Substitutions in a minibinder against a Cellulomonas YCII-related domain-containing protein

The target is a YCII-related domain-containing protein from Cellulomonas.

Target sequence: MSTQTFVVLLYATEGDWDGADEATKAEYYRQHGDYDDQAADFGVTFLASEALQSVTTAVTLRRSGDDAEVTEGPFAETAEQLGGFYLVTAPNREAVLKHAMLLPEYTIEVREIAQM

Starting binder sequence: MTKKEKIKQAVENLKEATKDADLSILLGRFLIKRLLAAIKEQGFDISDEELLDLVIKNSTSDKVFAKENLLESFMLVVDEVVSR

Folding the sequences together gives this model.
Amino acid sequence: MSTQTFVVLLYATEGDWDGADEATKAEYYRQHGDYDDQAADFGVTFLASEALQSVTTAVTLRRSGDDAEVTEGPFAETAEQLGGFYLVTAPNREAVLKHAMLLPEYTIEVREIAQM
Amino acid sequence: MTKKEKIKQAVENLKEATKDADLSILLGRFLIKRLLAAIKEQGFDISDEELLDLVIKNSTSDKVFAKENLLESFMLVVDEVVSR
């Protein structure tokens, strides 16, 4: 039986993290530790995890026919920006979401990877 | 290289890799995770929770999770972990 693979995209407001006091930051790091440590309880296995650099380092390429435009910044200017991701295997999306409840209060998008 | 030197080299690699990056909470979390992996790779048994406690304990600043302070505390944490 094939396992299912999901991307877990973490969105946050960068200012919210910078403004938190040290005890709050420690709690966020503890929540991340719990997420990592308890993955097996949900049937979740990590294939990859990465943090992105600040949105201020992003560039966006837009193409129109043979023309191209590169602009500084992310694709869309929103309050919440992609900060990192996990690539996981899990039995189903519900398991991924239940496991993700252990993370800090990111906005989290979960999308299944198309199986080929 | 000794076990301690290998772990400290991993910390130096993290410092170099992030020298131009602003620290986010997520980037800081992955730095801690990479330190944890480096310590375990050299055979030391430490939990994620214990490592976080040591990072806080060994900070020379009340701004524990500022990038420079976090990375400096990593070096002190390595010394403490390998000495026990």
């Amino acid at each position: 039986m094939s396992t299912q693979t999901f991307v877990v995209l973490l969105y946050a407001t960068e200012g919210d993290w910078d403004g938190a006091d040290e005890a709050t930051k420690a709690e966020y790091y503890r929540q991340h530790g719990d997420y990592d440590d308890q993955a097996a309880d949900f049937g979740v296995t990590f294939l990859a995890s990465e943090a992105l650099q600040s949105v201020t380092t992003a560039v966006t390429l837009r193409r129109s026919g043979d023309d191209a435009e590169v602009t500084e910044g992310p694709f869309a200017e929103t309050a919440e920006q992609l900060g990192g991701f996990y690539l996981v295997t899990a039995p189903n999306r519900e398991a991924v979401l239940k496991h993700a409840m252990l993370l800090p209060e990111y906005t989290i998008e979960v999308r299944e990877i198309a199986q080929m | 290289m000794t076990k301690k030197e290998k772990i400290k080299q991993a910390v130096e690699n993290l410092k170099e890799a992030t020298k131009d990056a602003d620290l986010s909470i997520l980037l800081g979390r992955f730095l801690i995770k990479r330190l944890l992996a480096a310590i375990k790779e050299q055979g030391f048994d430490i939990s994620d929770e214990e490592l976080l406690d040591l990072v806080i304990k060994n900070s020379t600043s009340d701004k524990v999770f500022a990038k420079e302070n976090l990375l400096e505390s990593f070096m002190l944490v390595v010394d403490e972990v390998v000495s026990r």

Nothing here was measured; the structures and the outcomes are all computed predictions.

1. For the Leu23Tyr plus Arg29His variant, predicted binding to the target deteriorates. Binder Arg29, in helix 2, lies against target Tyr29 and His32 and forms a salt bridge with target Asp36. Histidine keeps the aromatic contacts but offers Asp36 only a hydrogen bond, while binder loop position 23 stays marginal. The two effects cannot be separated, and the starting design remains the reference.

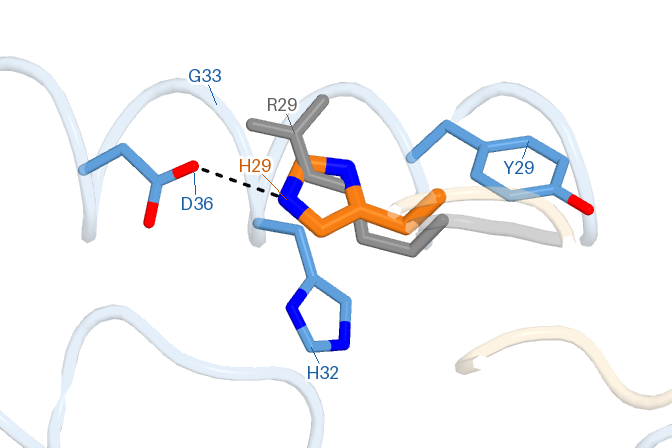
Arg29His, with the old side chain gray, the new one orange, and target Tyr29, His32, Gly33 and Asp36 blue. These views use one predicted model apiece and draw its polar contacts as dashes; the text counts only contacts that most of the models share.

2. According to the structural model, Lys33Tyr with Ile56Leu decreases binding. Binder Lys33, in helix 2, pairs with target Asp36, which the neutral tyrosine only grazes. Position 56, in helix 3, is peripheral either way, and binder Ile25 loses its hold on target Tyr29. The missing charge pair is a plausible contributor.

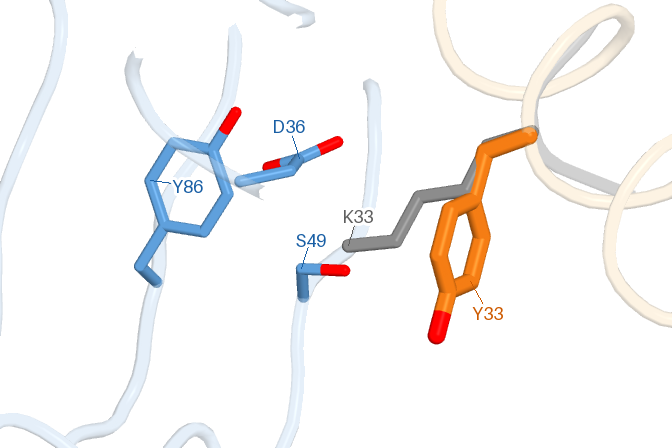
Lys33Tyr beside target Asp36, Ser49 and Tyr86.

3. With Gly28Val in place, predicted binding is far weaker than for the reference. Binder Gly28, in helix 2, only brushes target Tyr29, yet the valine variant cannot be placed reliably on the target. Perhaps there is no room here for a branched side chain.

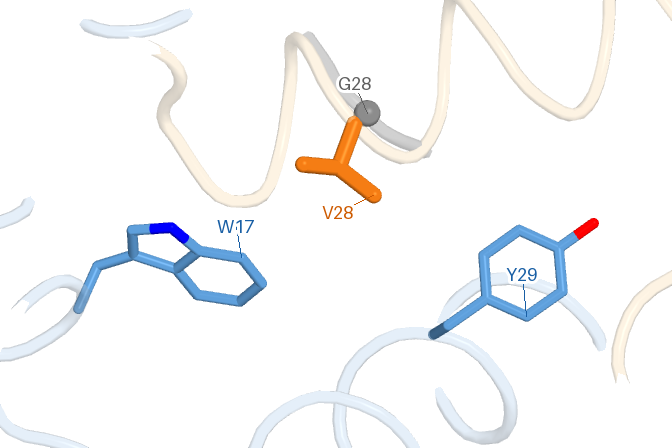
Gly28Val near target Trp17 and Tyr29.

4. The computed verdict on Leu52Ala is a severely impaired binder. Binder Leu52, in helix 3, rests against target Tyr29 and Arg30, and with alanine no dependable complex emerges. Since this substitution comes alone, the leucine's hydrophobic bulk appears to matter.

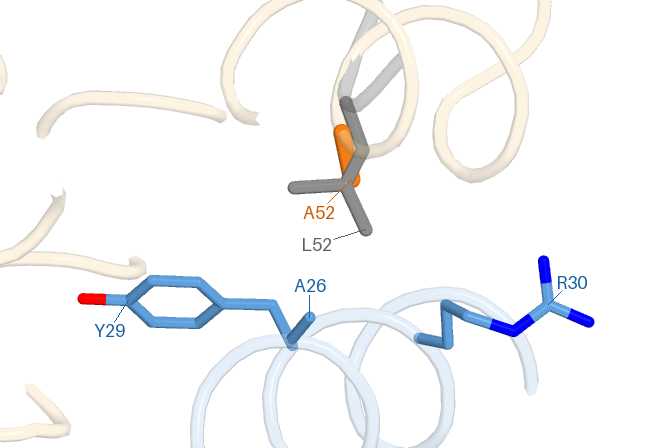
Leu52Ala facing target Ala26, Tyr29 and Arg30.

5. Lys33Arg is a predicted improvement on the reference. Arginine keeps the lysine's salt bridge to target Asp36, lies more closely against that residue and adds a hydrogen bond to target Ser49. Its broad guanidinium group probably lets it serve both partners at once. This variant becomes the reference.

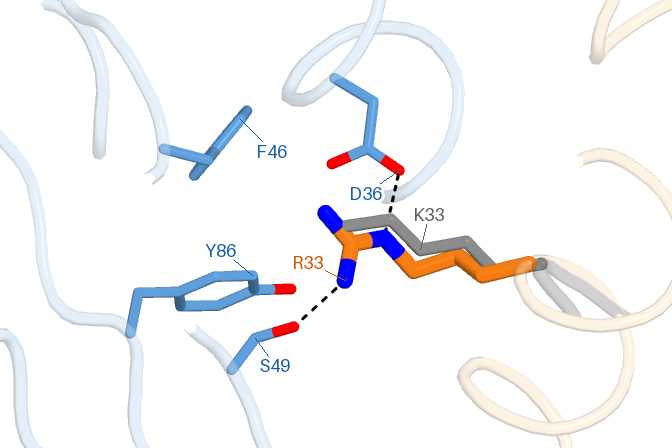
Lys33Arg with target Asp36, Phe46, Ser49 and Tyr86.

6. The short version for Arg29Gln with Phe65Glu: much worse binding is expected. Binder Phe65, in a loop, covers target Lys25, Ala26 and Tyr29. Glutamate would put a negative charge on that patch, near target Glu22, while glutamine removes the positive charge facing target Asp36. No trustworthy complex is available to show which matters more.

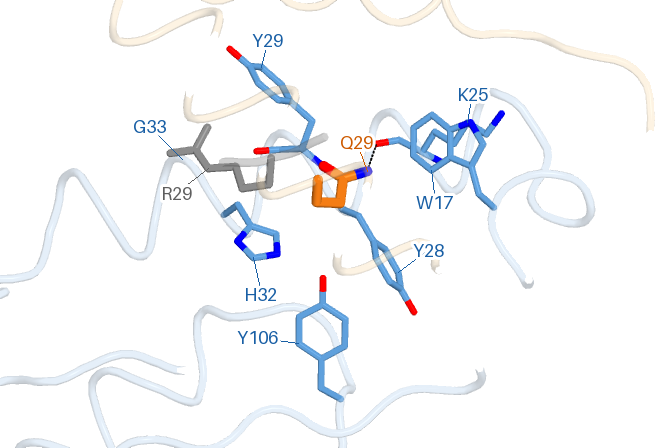
Arg29Gln among target Trp17, Tyr28, Tyr29 and His32.

7. For the Phe30Tyr plus Ile32Arg variant, modelled binding deteriorates sharply, and the binder's placement becomes uncertain. In the reference's helix 2, Phe30 sits on target Ser49, Glu50, Ala51 and Tyr86, and Ile32 leans on target Tyr29. Both substitutions add polarity to nonpolar side chains, and either could be costly to bury.

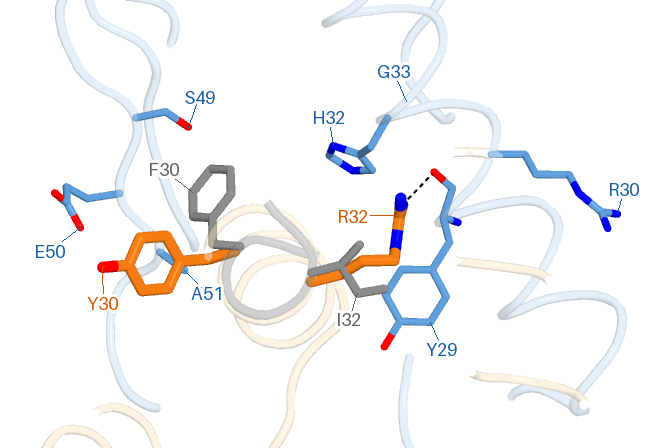
Phe30Tyr and Ile32Arg with target Tyr29, His32, Ser49, Glu50 and Ala51.

8. According to the model, Arg34Lys with Lys63Arg decreases binding. Binder position 34, in helix 2, keeps its salt bridge to target Glu50, and loop position 63 still only skims target Glu22. Elsewhere, binder Ile25 loses its backbone hydrogen bond to target Tyr29, while binder Asp53 gains a salt bridge to target Arg30. These mixed changes do not clearly explain the decline.

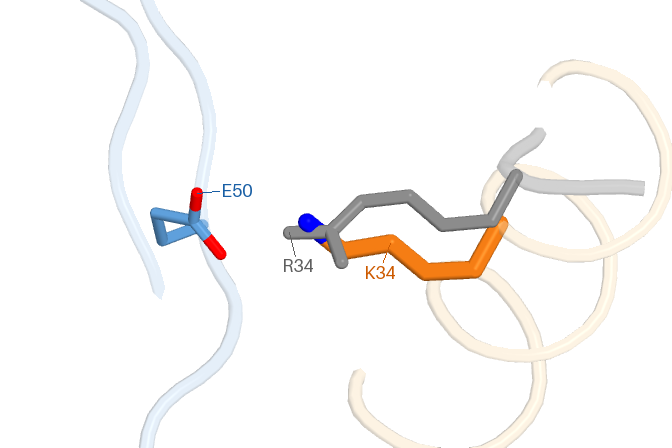
Arg34Lys opposite target Glu50.

9. With Ser24Met in place, computed binding is far weaker than for the reference, and no credible bound arrangement is found. Binder Ser24, in the loop before helix 2, makes only glancing contact with target Asp18 and Tyr29. Those contacts explain little, though the loop may need a small or polar residue here.

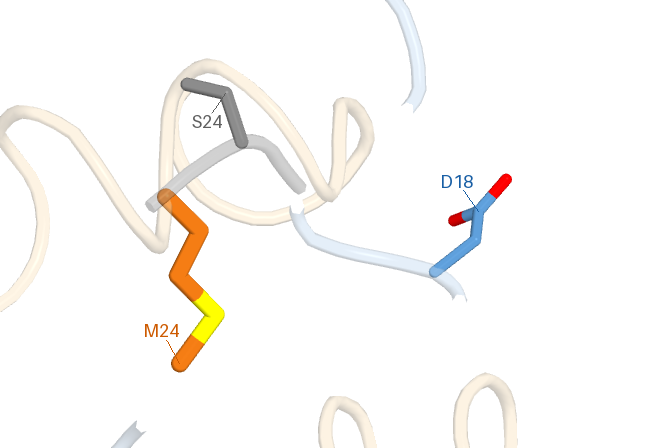
Ser24Met near target Asp18.

10. The predicted verdict on Asp48Ala with Phe65Tyr is a greatly impaired binder. In binder helix 3, alanine removes a negative charge near target Asp36 and Asp37 and gains a backbone hydrogen bond to the latter, which looks favorable. Binder Tyr65 covers the same patch as phenylalanine but loses the backbone hydrogen bond to target Glu22, and binder Ile25 lets go of target Lys25 and Tyr29. The added hydroxyl may disturb the fit, although it is not tested alone.

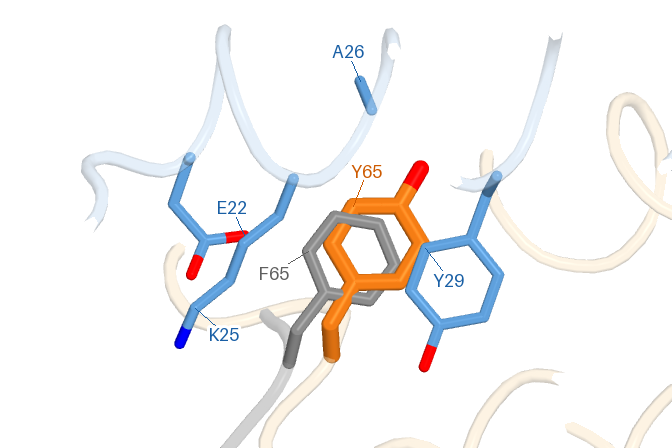
Phe65Tyr against target Glu22, Lys25, Ala26 and Tyr29.

11. Ile25Trp is a modelled improvement on the reference. In the binder loop before helix 2, isoleucine contacts target Trp17, Lys25, Tyr28 and Tyr29. Tryptophan keeps Trp17 and otherwise moves to target Leu10, Tyr11, Ala12, Glu14, Gly83 and Tyr106, suggesting that the large indole fills space isoleucine cannot reach. Binder Ser24 also gains a hydrogen bond to the backbone of target Leu52. Trp25 is carried forward.

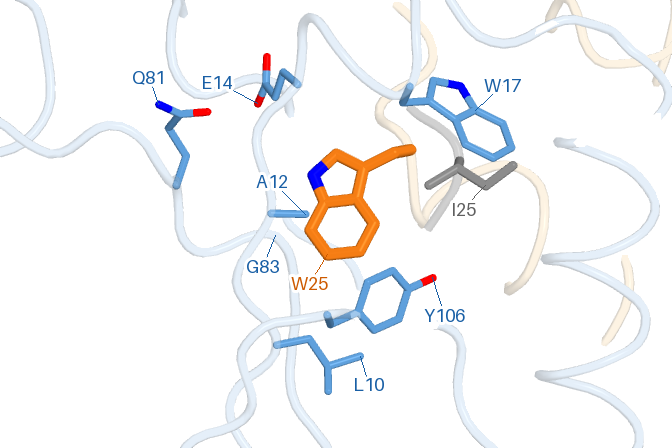
Ile25Trp among target Leu10, Ala12, Glu14, Trp17, Gly83 and Tyr106.

12. In short, Leu26Met with Phe65Val is expected to bind much worse, with no well-defined complex. Binder Leu26, in helix 2, nestles among target Leu10, Ala51, Gly83, Gly84 and Tyr106, where a more flexible methionine may fit poorly. Valine at binder position 65 removes the ring lying over target Lys25, Ala26 and Tyr29. Either change could be responsible.

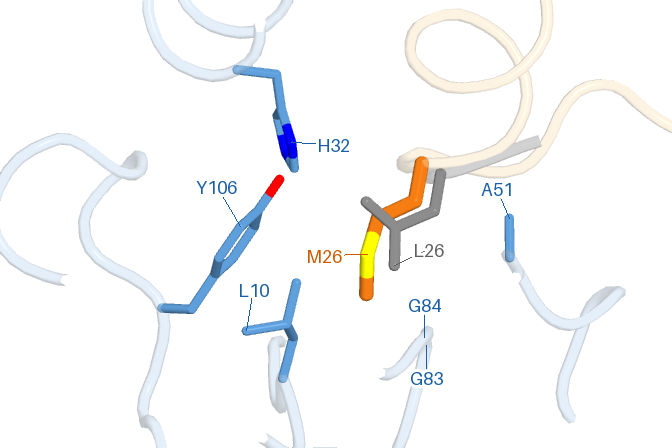
Leu26Met surrounded by target Leu10, Ala51, Gly83, Gly84 and Tyr106.

13. For the Leu23Gly plus Asp62Lys variant, predicted binding improves. Binder Leu23 has no stable target contact, whereas Gly23 and its neighbor Asp22 both form backbone hydrogen bonds to target Gln53. Binder Ser24 adds bonds to the backbones of target Leu52 and Gly83. Glycine's flexibility may let the loop settle, though the charge reversal at loop position 62, just within reach of target Glu22, could also help. Both substitutions join the reference.

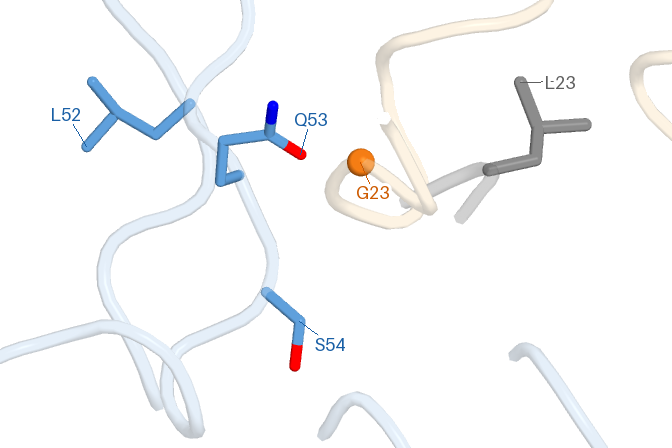
Leu23Gly by target Leu52, Gln53 and Ser54, with the old binder laid onto the new pose.

14. According to the structural model, Ala21Leu with Arg29Gly greatly decreases binding and leaves the docking unresolved. Binder Ala21, in the loop, hardly reaches target Gln53, and leucine might crowd that spot. Glycine removes the side chain that meets target Tyr29, His32 and Asp36, and may also loosen binder helix 2.

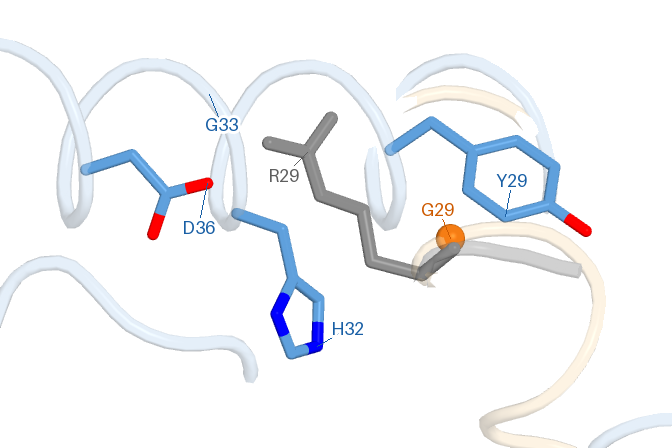
Arg29Gly beside target Tyr29, His32, Gly33 and Asp36.

15. With Trp25Arg and Arg29Tyr in place, predicted binding is far weaker than for the reference. Binder Arg25 still reaches target Ala12, Trp17 and Tyr106 but gives up Tyr11, Glu14 and Gly83, and the loop loses backbone bonds to target Leu52 and Gln53. The new tyrosine keeps the contacts with target Tyr29 and His32, with a hydrogen bond replacing the salt bridge to target Asp36. The disrupted loop suggests, without proving, that losing the indole is the larger cost.

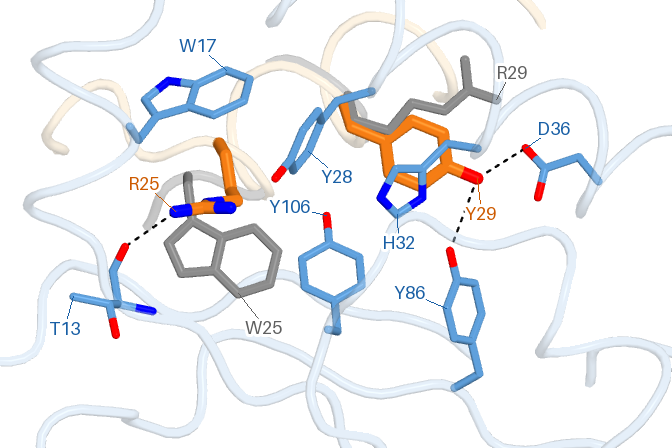
Trp25Arg and Arg29Tyr with target Thr13, Trp17, Tyr28, His32, Asp36 and Tyr106.

16. The computed verdict on Arg29Pro with Asp48Ala is an improved binder. Proline gives up the salt bridge to target Asp36 but stays against target Tyr29 and His32. Alanine removes a likely repulsion from that same aspartate, and the backbones of binder Ala48 and Glu49 bond to target Asp37. Binder Asp22 also gains a backbone bond to target Ser54, and binder Arg33 meets target Tyr86. Both substitutions are kept, with neither earning sole credit. Asp48Ala also appears in variant 10, so suspicion there falls more on Phe65Tyr.

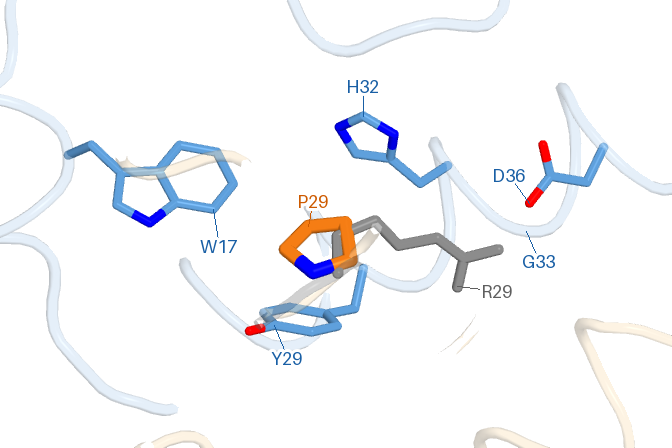
Arg29Pro near target Trp17, Tyr29, His32, Gly33 and Asp36.

17. Pro29Tyr amounts to essentially no predicted change from the reference. The tyrosine retains proline's contacts with target Tyr29 and His32 and adds packing and hydrogen bonds at target Gly33 and Asp36, while binder Asp53 loses its salt bridge to target Arg30. The gains and the loss may cancel, and Pro29 stays.

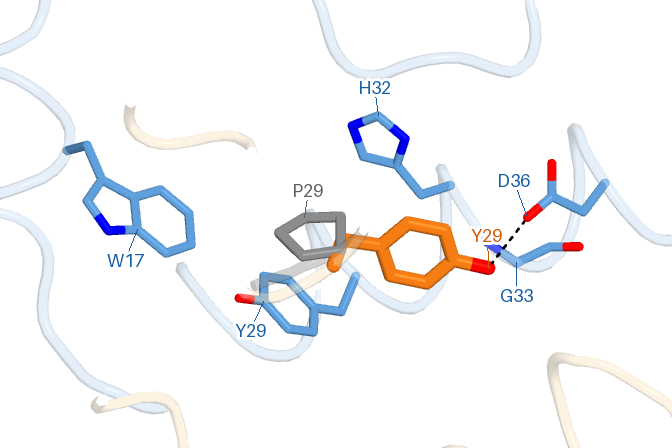
Pro29Tyr alongside target Trp17, Tyr29, His32, Gly33 and Asp36.

The best design overall is variant 16, which is predicted to bind far better than the start and gives a confidently modelled interface. It carries Leu23Gly, Ile25Trp, Arg29Pro, Lys33Arg, Asp48Ala and Asp62Lys.

Final sequence: MTKKEKIKQAVENLKEATKDADGSWLLGPFLIRRLLAAIKEQGFDISAEELLDLVIKNSTSKKVFAKENLLESFMLVVDEVVSR

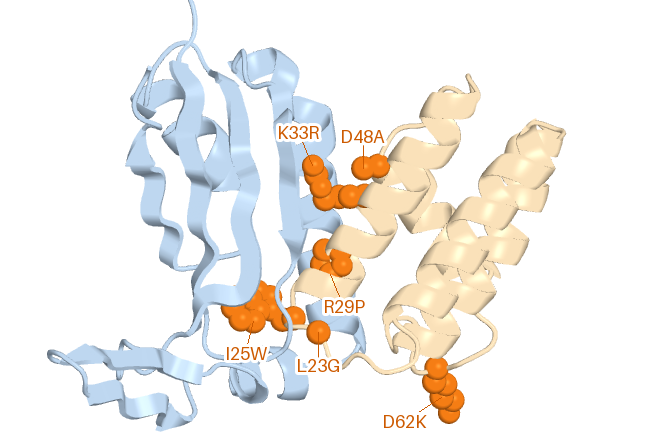
The final complex, with the target pale blue, the binder pale orange and side chains that differ from the start as orange spheres.

For this target, the predictions favor a hydrophobic center built from binder Trp25, Leu26 and Phe30, set against the target's strands and nearby Trp17 and Tyr106. Binder Ile32, Leu52 and Phe65 form a second nonpolar group around target Tyr29. Small residues at binder positions 23 and 24, glycine and serine, go with hydrogen bonding between the loop and target Leu52 to Ser54.

Among the polar contacts, the models prefer arginine at binder position 33, reaching target Asp36 and Ser49, and retain binder Arg34 opposite target Glu50. A neutral residue at binder position 48 appears to suit the acidic patch at target Asp36 and Asp37. Binder position 29 can do without a salt bridge in the final design, where proline and tyrosine serve about equally against target Tyr29 and His32.

The clearest things to avoid, by these predictions, are added bulk at binder positions 24 and 28 and a shortened side chain at 52. Replacing binder Phe65, putting a charge at 25 or adding polarity at 30 and 32 also looks unfavorable, although that evidence comes only from paired substitutions.